A lysine on one of the target's helices sits right where the two chains of our antibody meet, touched by aromatic rings from one and by the backbone of the other. The target is a DUF3240 domain-containing protein, and the binder is an antibody Fv. Every structure and outcome here comes from computation, with nothing measured at the bench.

Here is the target: MKLLIITAVSAFEKEIKSILRKAEVKVFSYQEVKGFRDNSEESVGSNWFAGETNERESLLFYAFVKKENVDHVFSLVEKFNNGQETLSKVHLVVMDIERSI

And here is the starting design: VH: EVQLVESGGGLVQPGGSLRLSCAASGFTISDYYMNWVRQAPGKGLEWVGQINPFEDVTTTHYAESVKGRFTISRDDSKNSLYLQMNSLKTEDTAVYYCARADDTYGFAFDYWGQGTTVTVSS VL: DIVMTQTPLSLSVTPGQPASISCKSSQSLVGYFGNNYLNWVLQKPGQSPQRLIYEASNRFSGVPDRFSGSGSGTDFTLKISRVEAEDVGVYYCMQTLSRPTFGQGTKLEIK

A model of the two together, with the target as the first chain:
């Protein structure tokens, strides 16, 4: 068993659920969060609306998954991220679980 | 048995429209990445576009040469894929194939249809 | 888009002899797991394309073991250890790391 954590802008909610369904991750939880990014670097161009916050409506997904399903999720996320024309990406972290019930 | 059968090809004048169909059998079309690929006479293969799995997701992608003119859709009740082609050009003359992809095979196209021919000429 | 370049574009082989086709990509095809999103497709004369190799080196079911794929990153090779008459056709490499693109094709003929 592994802990799967996914973060993305809220606009990707349906796509993330689709990825999880295709990877046979049938049980997961998610919540609305604020994503923050410091815009002091050149990676973000000028904003016509001065004073716009660096916060974005985002989602955080959690799932306990079998090891074989982890690779499935990673491949599908990779395909999604590489197909996007935007700079926004789905971010994925997998962690070992020492103990669970 | 997995099968893909394209239809709807024909002769059309430049600026015209045509809708291609791809009937799938042996699998549920909405579970897979579905693609259109074309081959101009005497030329190589060119990817046209893709529709992502699942009914509640309508994510599509297109080659730059067809973007804005072609639209991919899927009808899950008929287990069928469609390619709506508008503002057709002579360079769109080709055999059009539908092809299936899945992450199990690194998104390689594991099944192809027989193709349907589109001719765009005056 | 990722540009795929095949060499040679045409190949004439005596039956029973080996054949080798090179495919180069304009950028690395290595995915998150170190797997290569490079595939090989065969189109026999008068037929639609058919699957051959996925992820650089894995044969699809039903593909004879005389076909082998190798390579990583940007450089890939398809080898046929002993060419048979049924191997005639056009071979395409194809990347699936991003929006799919194909090489120009390599036409294999029997001398």
């Amino acid at each position: 068993m592994k802990l799967l954590i996914i973060t993305a802008v809220s606009a990707f909610e349906k796509e993330i659920k689709s990825i999880l369904r295709k990877a046979e991750v049938k049980v997961f939880s998610y919540q609305e969060v604020k994503g923050f990014r410091d815009n002091s670097e050149e990676s973000v161009g000028s904003n016509w609306f001065a004073g716009e916050t660096n916060e974005r409506e985002s989602l955080l997904f959690y799932a306990f998954v079998k090891k074989e399903n982890v690779d499935h999720v990673f491949s599908l996320v990779e395909k999604f991220n590489n197909g996007q024309e935007t700079l926004s990406k789905v971010h994925l972290v997998v962690m070992d679980i020492e103990r669970s019930i | 048995e997995v099968q893909l059968v394209e239809s709807g090809g024909g002769l059309v004048q430049p600026g015209g429209s045509l809708r291609l169909s791809c009937a799938a059998s042996g699998f549920t079309i909405s579970d897979y990445y579905m693609n259109w690929v074309r081959q101009a006479p005497g030329k190589g293969l060119e990817w046209v576009g893709q529709i992502n799995p699942f009914e509640d997701v309508t994510t599509t992608h297109y080659a730059e040469s067809v973007k804005g003119r072609f639209t991919i859709s899927r009808d899950d009740s008929k287990n069928s894929l469609y390619l709506q082609m508008n503002s057709l050009k002579t360079e769109d003359t080709a055999v059009y194939y539908c092809a299936r992809a899945d992450d199990t095979y690194g998104f390689a196209f594991d099944y192809w249809g027989q193709g349907t021919t589109v001719t765009v000429s005056s | 888009d990722i540009v795929m370049t095949q060499t040679p574009l045409s190949l004439s082989v005596t039956p029973g002899q080996p054949a080798s086709i090179s495919c180069k990509s304009s950028q690395s095809l290595v995915g998150y797991f170190g797997n290569n999103y490079l595939n090989w497709v065969l189109q026999k004369p008068g037929q639609s394309p058919q699957r051959l190799i996925y992820e650089a080196s894995n044969r699809f079911s039903g593909v004879p073991d005389r076909f082998s794929g190798s390579g990583s990153g940007t450089d890939f090779t398809l080898k046929i250890s002993r060419v048979e008459a049924e191997d005639v056709g056009v071979y395409y490499c194809m990347q699936t790391l991003s929006r799919p693109t194909f090489g120009q094709g390599t036409k294999l003929e029997i001398k």

We number sequentially along each chain. HC and LC mark the binder's heavy and light chains, and unmarked residues are the target's. Our lysine is Lys79. At the start, the heavy chain also reaches Lys22 and His72, the light chain covers Phe74 and Glu78, and both form salt bridges to Glu85 in a neighbouring loop.

## Round 1

We begin with HC Asp102Trp + LC Leu97Thr, and the modelled interaction gets much weaker. HC Asp102, in CDR-H3, forms a salt bridge with Lys22, while LC Leu97, in CDR-L3, hydrogen-bonds to Asn82 through its backbone. The variant has no reliable pose to inspect. Losing the charge pair is a plausible cause, but either mutation could contribute.

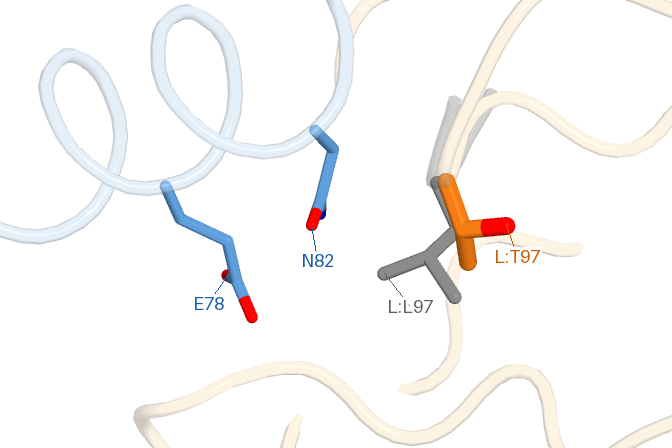
LC Leu97Thr is overlaid on the earlier pose near Glu78 and Asn82, with the old side chain gray, the new one orange and target residues blue. Each close-up shows one of several predicted models, with close polar atoms joined by dashes; the text goes by what most predictions agree on, which may be fewer bonds.

## Round 2

With LC Tyr32His, the modelled interaction stays about the same. This CDR-L1 tyrosine lies against Phe74 and Glu78, and its backbone hydrogen-bonds to Glu78. Histidine keeps the Phe74 contact and the backbone bond, trading the Glu78 packing for another hydrogen bond. LC Thr96 also gains a backbone bond to Lys79. We keep the starting design.

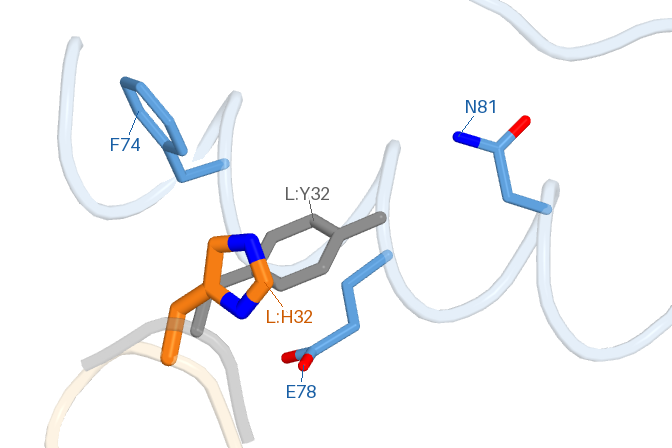
LC Tyr32His is shown with Phe74, Glu78 and Asn81.

## Round 3

LC Tyr32Ser also leaves the modelled interaction essentially unchanged. Serine gives up the ring's packing but keeps the backbone bond to Glu78. Elsewhere, LC Thr96 again bonds to Lys79, and HC Thr59 loses its hydrogen bond to Glu15. The ring seems dispensable, though we stay with tyrosine.

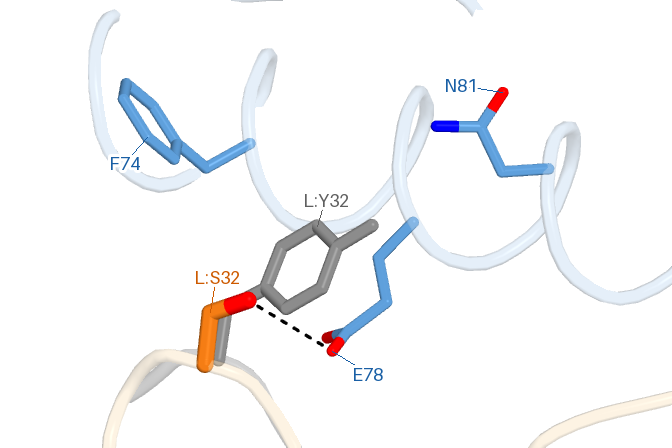
LC Tyr32Ser appears beside Phe74, Glu78 and Asn81.

## Round 4

Next comes HC Gln50Pro + HC Asp103Asn, which greatly weakens the modelled interaction. HC Gln50, in CDR-H2, only grazes Lys79, whereas HC Asp103, in CDR-H3, hydrogen-bonds to His72 and rests on Leu76. The variant cannot be placed with confidence. Proline may distort the backbone, or the aspartate's charge may matter.

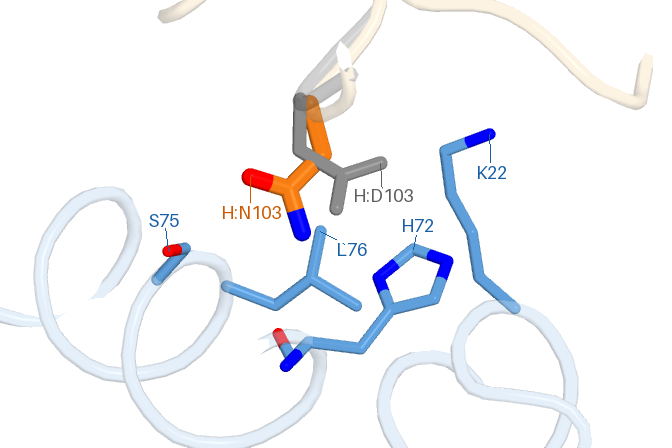
HC Asp103Asn is overlaid on the earlier pose near Lys22, His72 and Leu76.

## Round 5

For HC Phe54Ala + HC Phe107Trp, the modelled interaction is far weaker. HC Phe54, in CDR-H2, covers Ser18, Arg21 and Lys22, and HC Phe107, in CDR-H3, covers Ser75, Leu76 and Lys79. No convincing pose emerges. Removing one ring could leave a gap, and enlarging the other could crowd the helix.

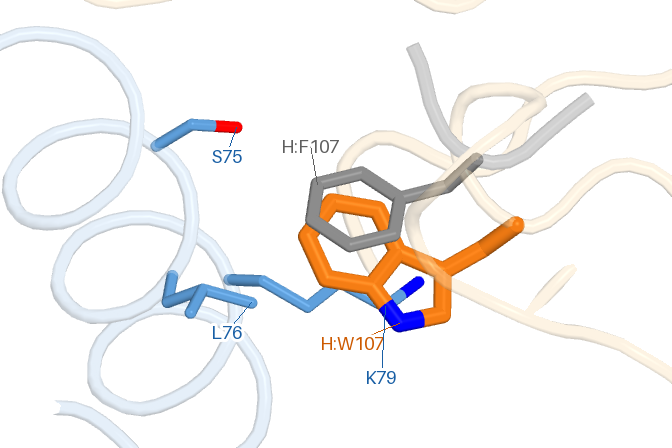
HC Phe107Trp is shown with Ser75, Leu76 and Lys79.

## Round 6

LC Tyr37Arg + LC Ser98Leu makes the modelled interaction much weaker. Beforehand, LC Tyr37 in CDR-L1 hydrogen-bonds to Glu78, and the backbone of LC Ser98 in CDR-L3 bonds to Lys79. Arginine could in principle pair with that glutamate, but we get no trustworthy pose to show it.

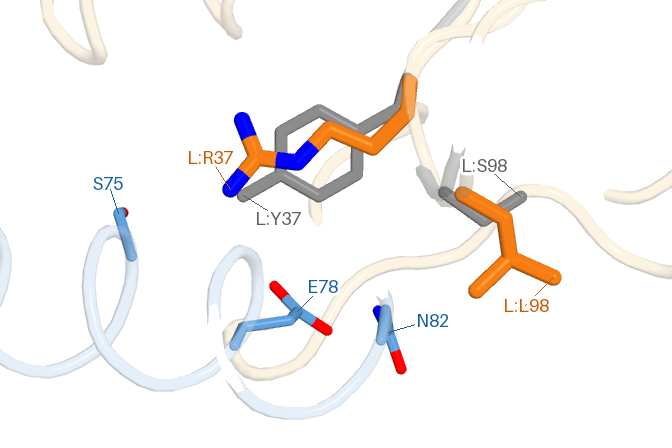
LC Tyr37Arg + LC Ser98Leu is laid onto the earlier pose near Ser75, Glu78 and Asn82.

## Round 7

Now take LC Tyr37Arg + LC Thr96Arg: again the modelled interaction weakens sharply, and the pose is uncertain. LC Thr96, in CDR-L3, just brushes Lys79, so arginine there might repel the lysine. This round and the last both replace the tyrosine that bonds to Glu78, which makes that mutation a suspect without isolating it.

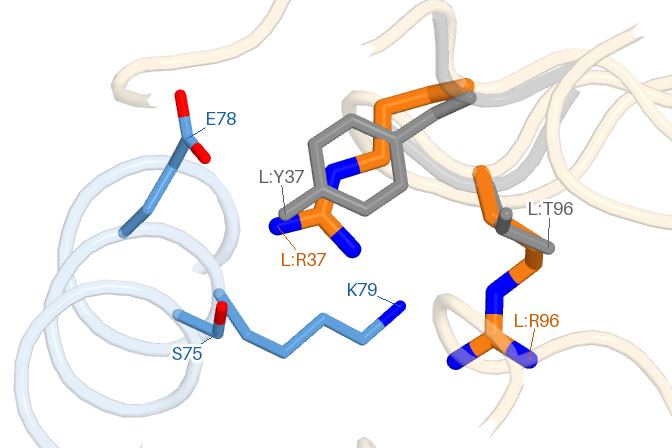
LC Tyr37Arg + LC Thr96Arg is laid onto the earlier pose near Ser75, Glu78 and Lys79.

## Round 8

HC Tyr33Ala + HC Asp56Ser gives a far weaker modelled interaction. HC Tyr33, in CDR-H1, spans Lys22, Leu76 and Lys79, while HC Asp56, in CDR-H2, scarcely reaches Lys14. The missing ring seems the likelier cause, although we have two mutations and no dependable pose.

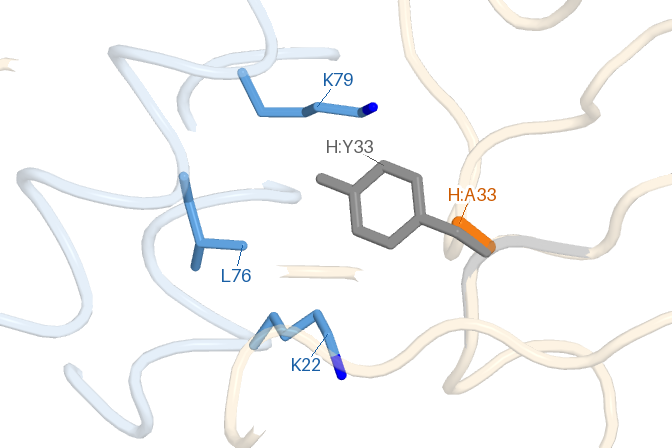
HC Tyr33Ala is overlaid on the earlier pose near Lys22, Leu76 and Lys79.

## Round 9

With HC Asn52Leu + LC Thr96Ser, the modelled interaction gets stronger. In CDR-H2, the asparagine has no steady partner, but leucine reaches Phe80, a natural hydrophobic match. LC Ser96 turns a glancing contact with Lys79 into a backbone hydrogen bond.

Elsewhere, packing is gained on Glu15 and Glu85, while HC Tyr33 leaves Leu76, LC Tyr32 stops packing against Glu78, and HC His61 loses its bond to Gly83. We cannot divide the credit, and both mutations enter the best design so far.

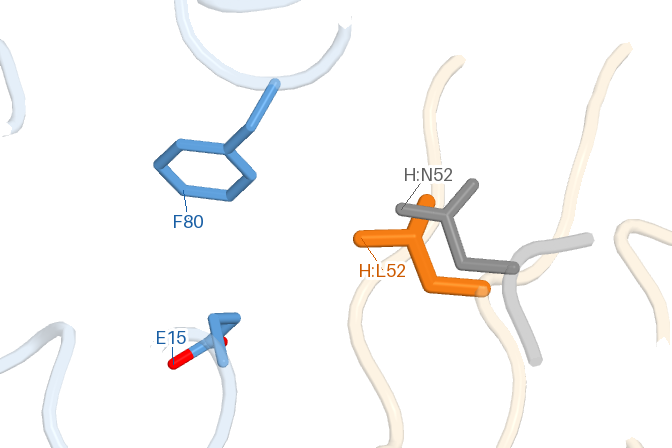
HC Asn52Leu appears with Glu15 and Phe80.

## Round 10

On that background, HC Val57Tyr + HC Asp103Lys leaves the modelled interaction much weaker. HC Val57, in CDR-H2, rests against Lys14. HC Asp103 by now has a salt bridge to Lys22 as well as its His72 bond. The new pose is unresolved, but reversing the charge could repel Lys22, and tyrosine may be too bulky.

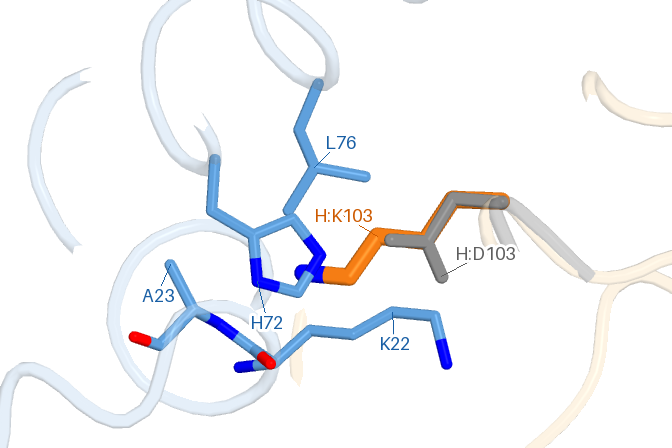
HC Asp103Lys is overlaid on the earlier pose near Lys22, His72 and Leu76.

## Round 11

A single mutation, LC Gly31His, weakens the modelled interaction greatly. This CDR-L1 glycine hardly meets Glu78, and the variant has no reliable pose, so contacts don't explain the result. Perhaps the loop needs glycine's small size or backbone freedom.

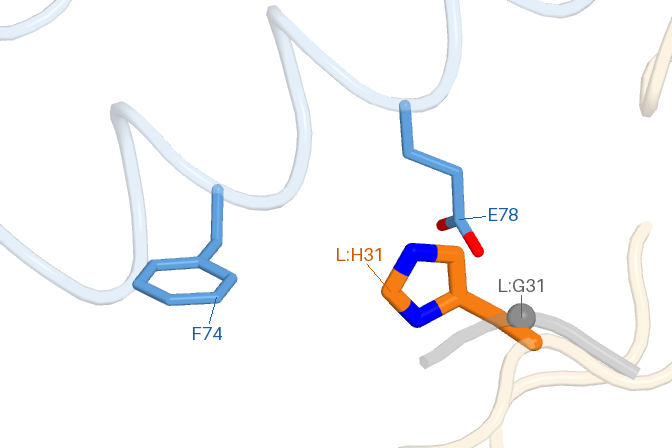
LC Gly31His is laid onto the earlier pose near Phe74 and Glu78.

## Round 12

After HC Phe107Met + LC Gly31Lys, the modelled interaction is far weaker, with no clear placement on the target. Methionine replaces a flat ring lying on Leu76 and Lys79 with a flexible chain. Lysine offers a charge complementary to Glu78, but also removes the glycine. Either change could be responsible.

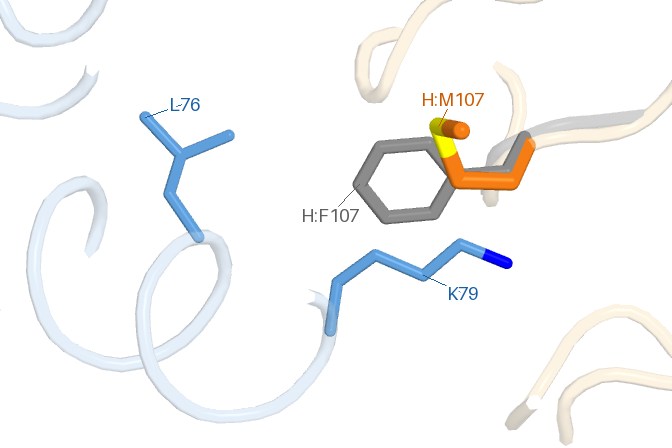
HC Phe107Met is overlaid on the earlier pose near Leu76 and Lys79.

## Round 13

LC Gly31Ile, on its own, makes the modelled interaction much weaker. There is only the faint Glu78 contact to lose, and the new pose is doubtful. Since histidine and isoleucine fare alike, the trouble may be having a sizeable side chain here at all.

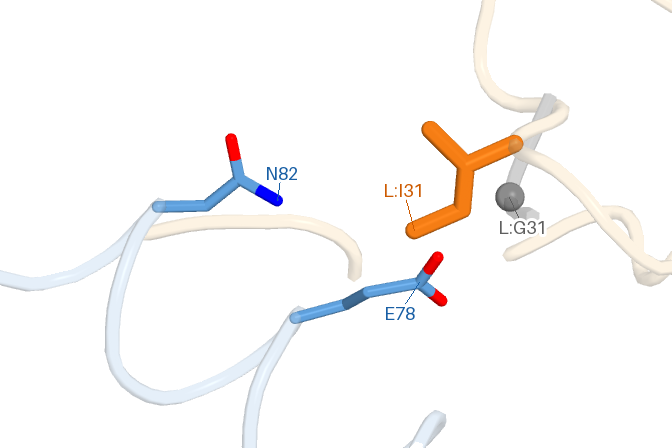
LC Gly31Ile is shown with Glu78 and Asn82.

## Round 14

LC Phe33Leu strengthens the modelled interaction. In CDR-L1, leucine lies against Asp71 and Phe74 just as phenylalanine does. The gains are elsewhere: HC Tyr33 returns to Leu76, and Glu78 regains packing from LC Tyr32 and a hydrogen bond from LC Tyr37. A smaller hydrophobic side chain may let the interface settle more closely. We carry it forward.

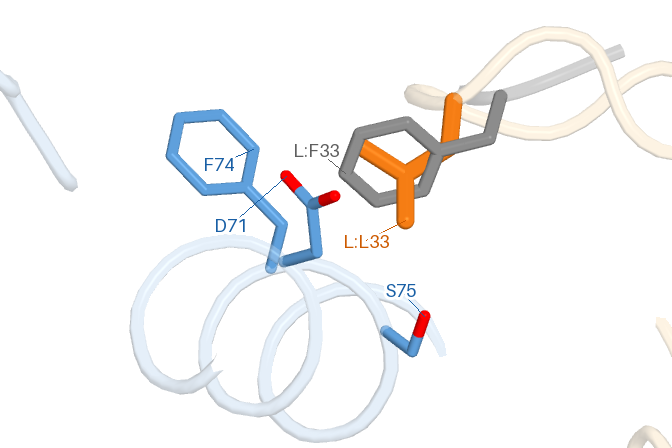
LC Phe33Leu appears beside Asp71, Phe74 and Ser75.

## Round 15

With HC Thr104Asn + LC Leu97Tyr, the modelled interaction holds about steady. HC Thr104, in CDR-H3, has no lasting contact, and asparagine merely skims His72. LC Tyr97 keeps the backbone bond to Asn82 while shifting its packing from Glu78 to Asn82, and HC His61 loses packing on Gly83. It looks like an even trade, and neither mutation is kept.

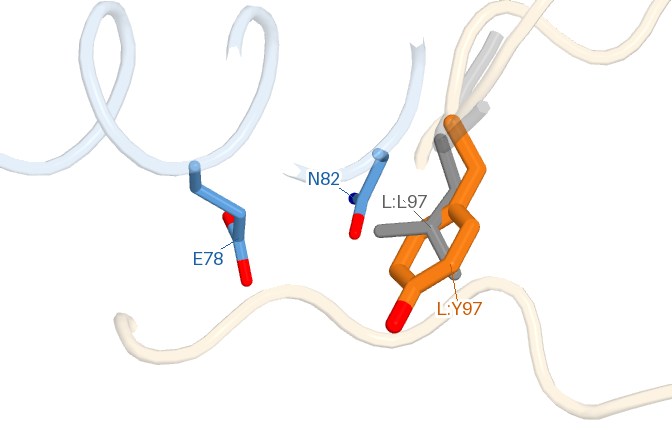
LC Leu97Tyr is shown with Glu78 and Asn82.

## Round 16

HC Asp31Ser + HC Thr58Ile yields a stronger modelled interaction. HC Ser31, in CDR-H1, keeps the backbone bond to Lys22, and HC position 58, in CDR-H2, has no steady contact before or after, so direct contacts don't explain it.

Nearby, HC Tyr33 gains packing on Lys79, and HC Phe54 exchanges Arg21 for Glu15 and Ile19. HC Leu52 leaves Phe80, and HC Pro53 loses a backbone bond to Ser18. The benefit may come from the loops shifting. Both mutations join the best design so far.

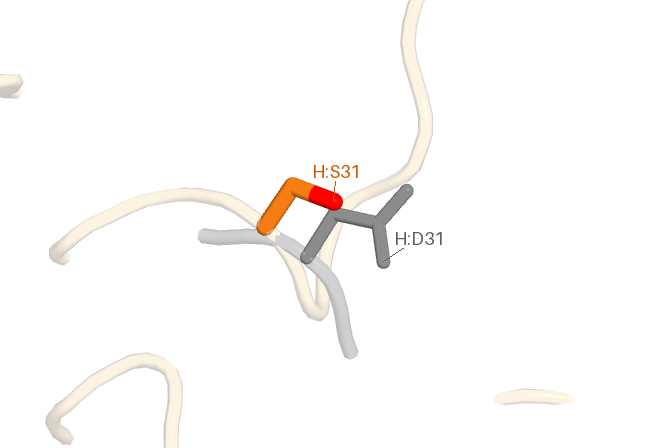
HC Asp31Ser is shown with no target residue close enough to draw.

## Round 17

LC Ser98Thr makes little difference to the modelled interaction. Both residues bond to Lys79 through the backbone and lean on Asn82, so the extra methyl group seems to be tolerated. Serine stays.

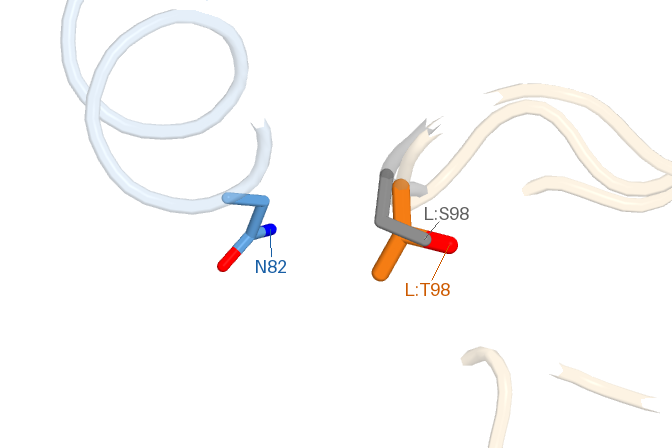
LC Ser98Thr appears beside Asn82.

## Round 18

With HC Pro53Gly + HC Phe107Tyr, the modelled interaction gets much weaker. The tyrosine keeps the packing on Ser75 and Lys79 and adds hydrogen bonds to the backbone of Ser75 and Leu76. Glycine, however, loses proline's contact with Lys22, and HC Phe54 comes away from Glu15, Ser18 and Ile19. New packing by HC Val57 on Ser18 and LC Tyr32 on Val77 doesn't compensate. A loosened CDR-H2 is plausible, though the tyrosine may share the blame.

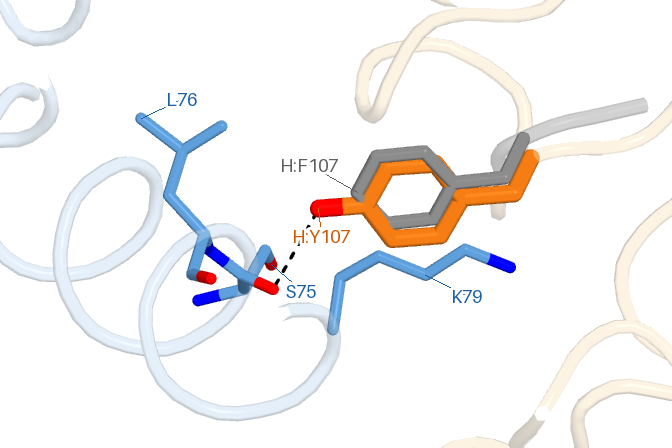
HC Phe107Tyr is shown with Ser75, Leu76 and Lys79.

## What the target wants

The best design overall comes from round 16 and carries HC Asp31Ser + HC Asn52Leu + HC Thr58Ile + LC Phe33Leu + LC Thr96Ser. Its interface is confidently predicted, and its modelled interaction is far stronger than the starting design's.

Here is its sequence: VH: EVQLVESGGGLVQPGGSLRLSCAASGFTISSYYMNWVRQAPGKGLEWVGQILPFEDVITTHYAESVKGRFTISRDDSKNSLYLQMNSLKTEDTAVYYCARADDTYGFAFDYWGQGTTVTVSS VL: DIVMTQTPLSLSVTPGQPASISCKSSQSLVGYLGNNYLNWVLQKPGQSPQRLIYEASNRFSGVPDRFSGSGSGTDFTLKISRVEAEDVGVYYCMQSLSRPTFGQGTKLEIK

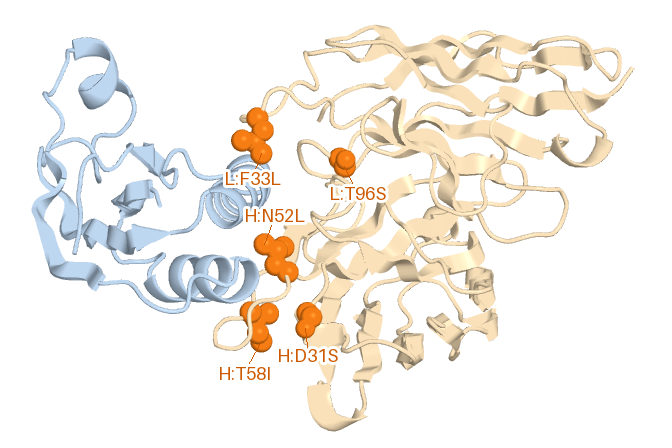
The whole final complex shows the target in pale blue, the binder in pale orange and the side chains that differ from the start as orange spheres.

The predictions favor aromatic rings against the helices: HC Tyr33 and HC Phe107 around Lys79, and HC Phe54 over Ile19 and Phe80. They favor aspartates at HC 102 and 103, facing Lys22 and His72, and LC Tyr37 bonding to Glu78. All these preferences rest on contacts and paired mutations. HC Lys67 and LC Arg99 supply positive partners for Glu85, though no round tests them.

Single mutations give firmer guidance: the predictions favor glycine at LC 31 and leucine over phenylalanine at LC 33. Positions that bond through their backbone, namely HC 31 and LC 32, 96, 97 and 98, accept some variety, with serine at HC 31 and LC 96 in the best design. It also has hydrophobic residues at HC 52 and 58, whose separate contributions are unknown.

As for what to avoid, the predictions argue against bulk at LC 31 and, less certainly, against stripping or altering the heavy-chain rings, replacing HC Pro53 with glycine, or putting positive charges at HC 103, LC 37 or LC 96.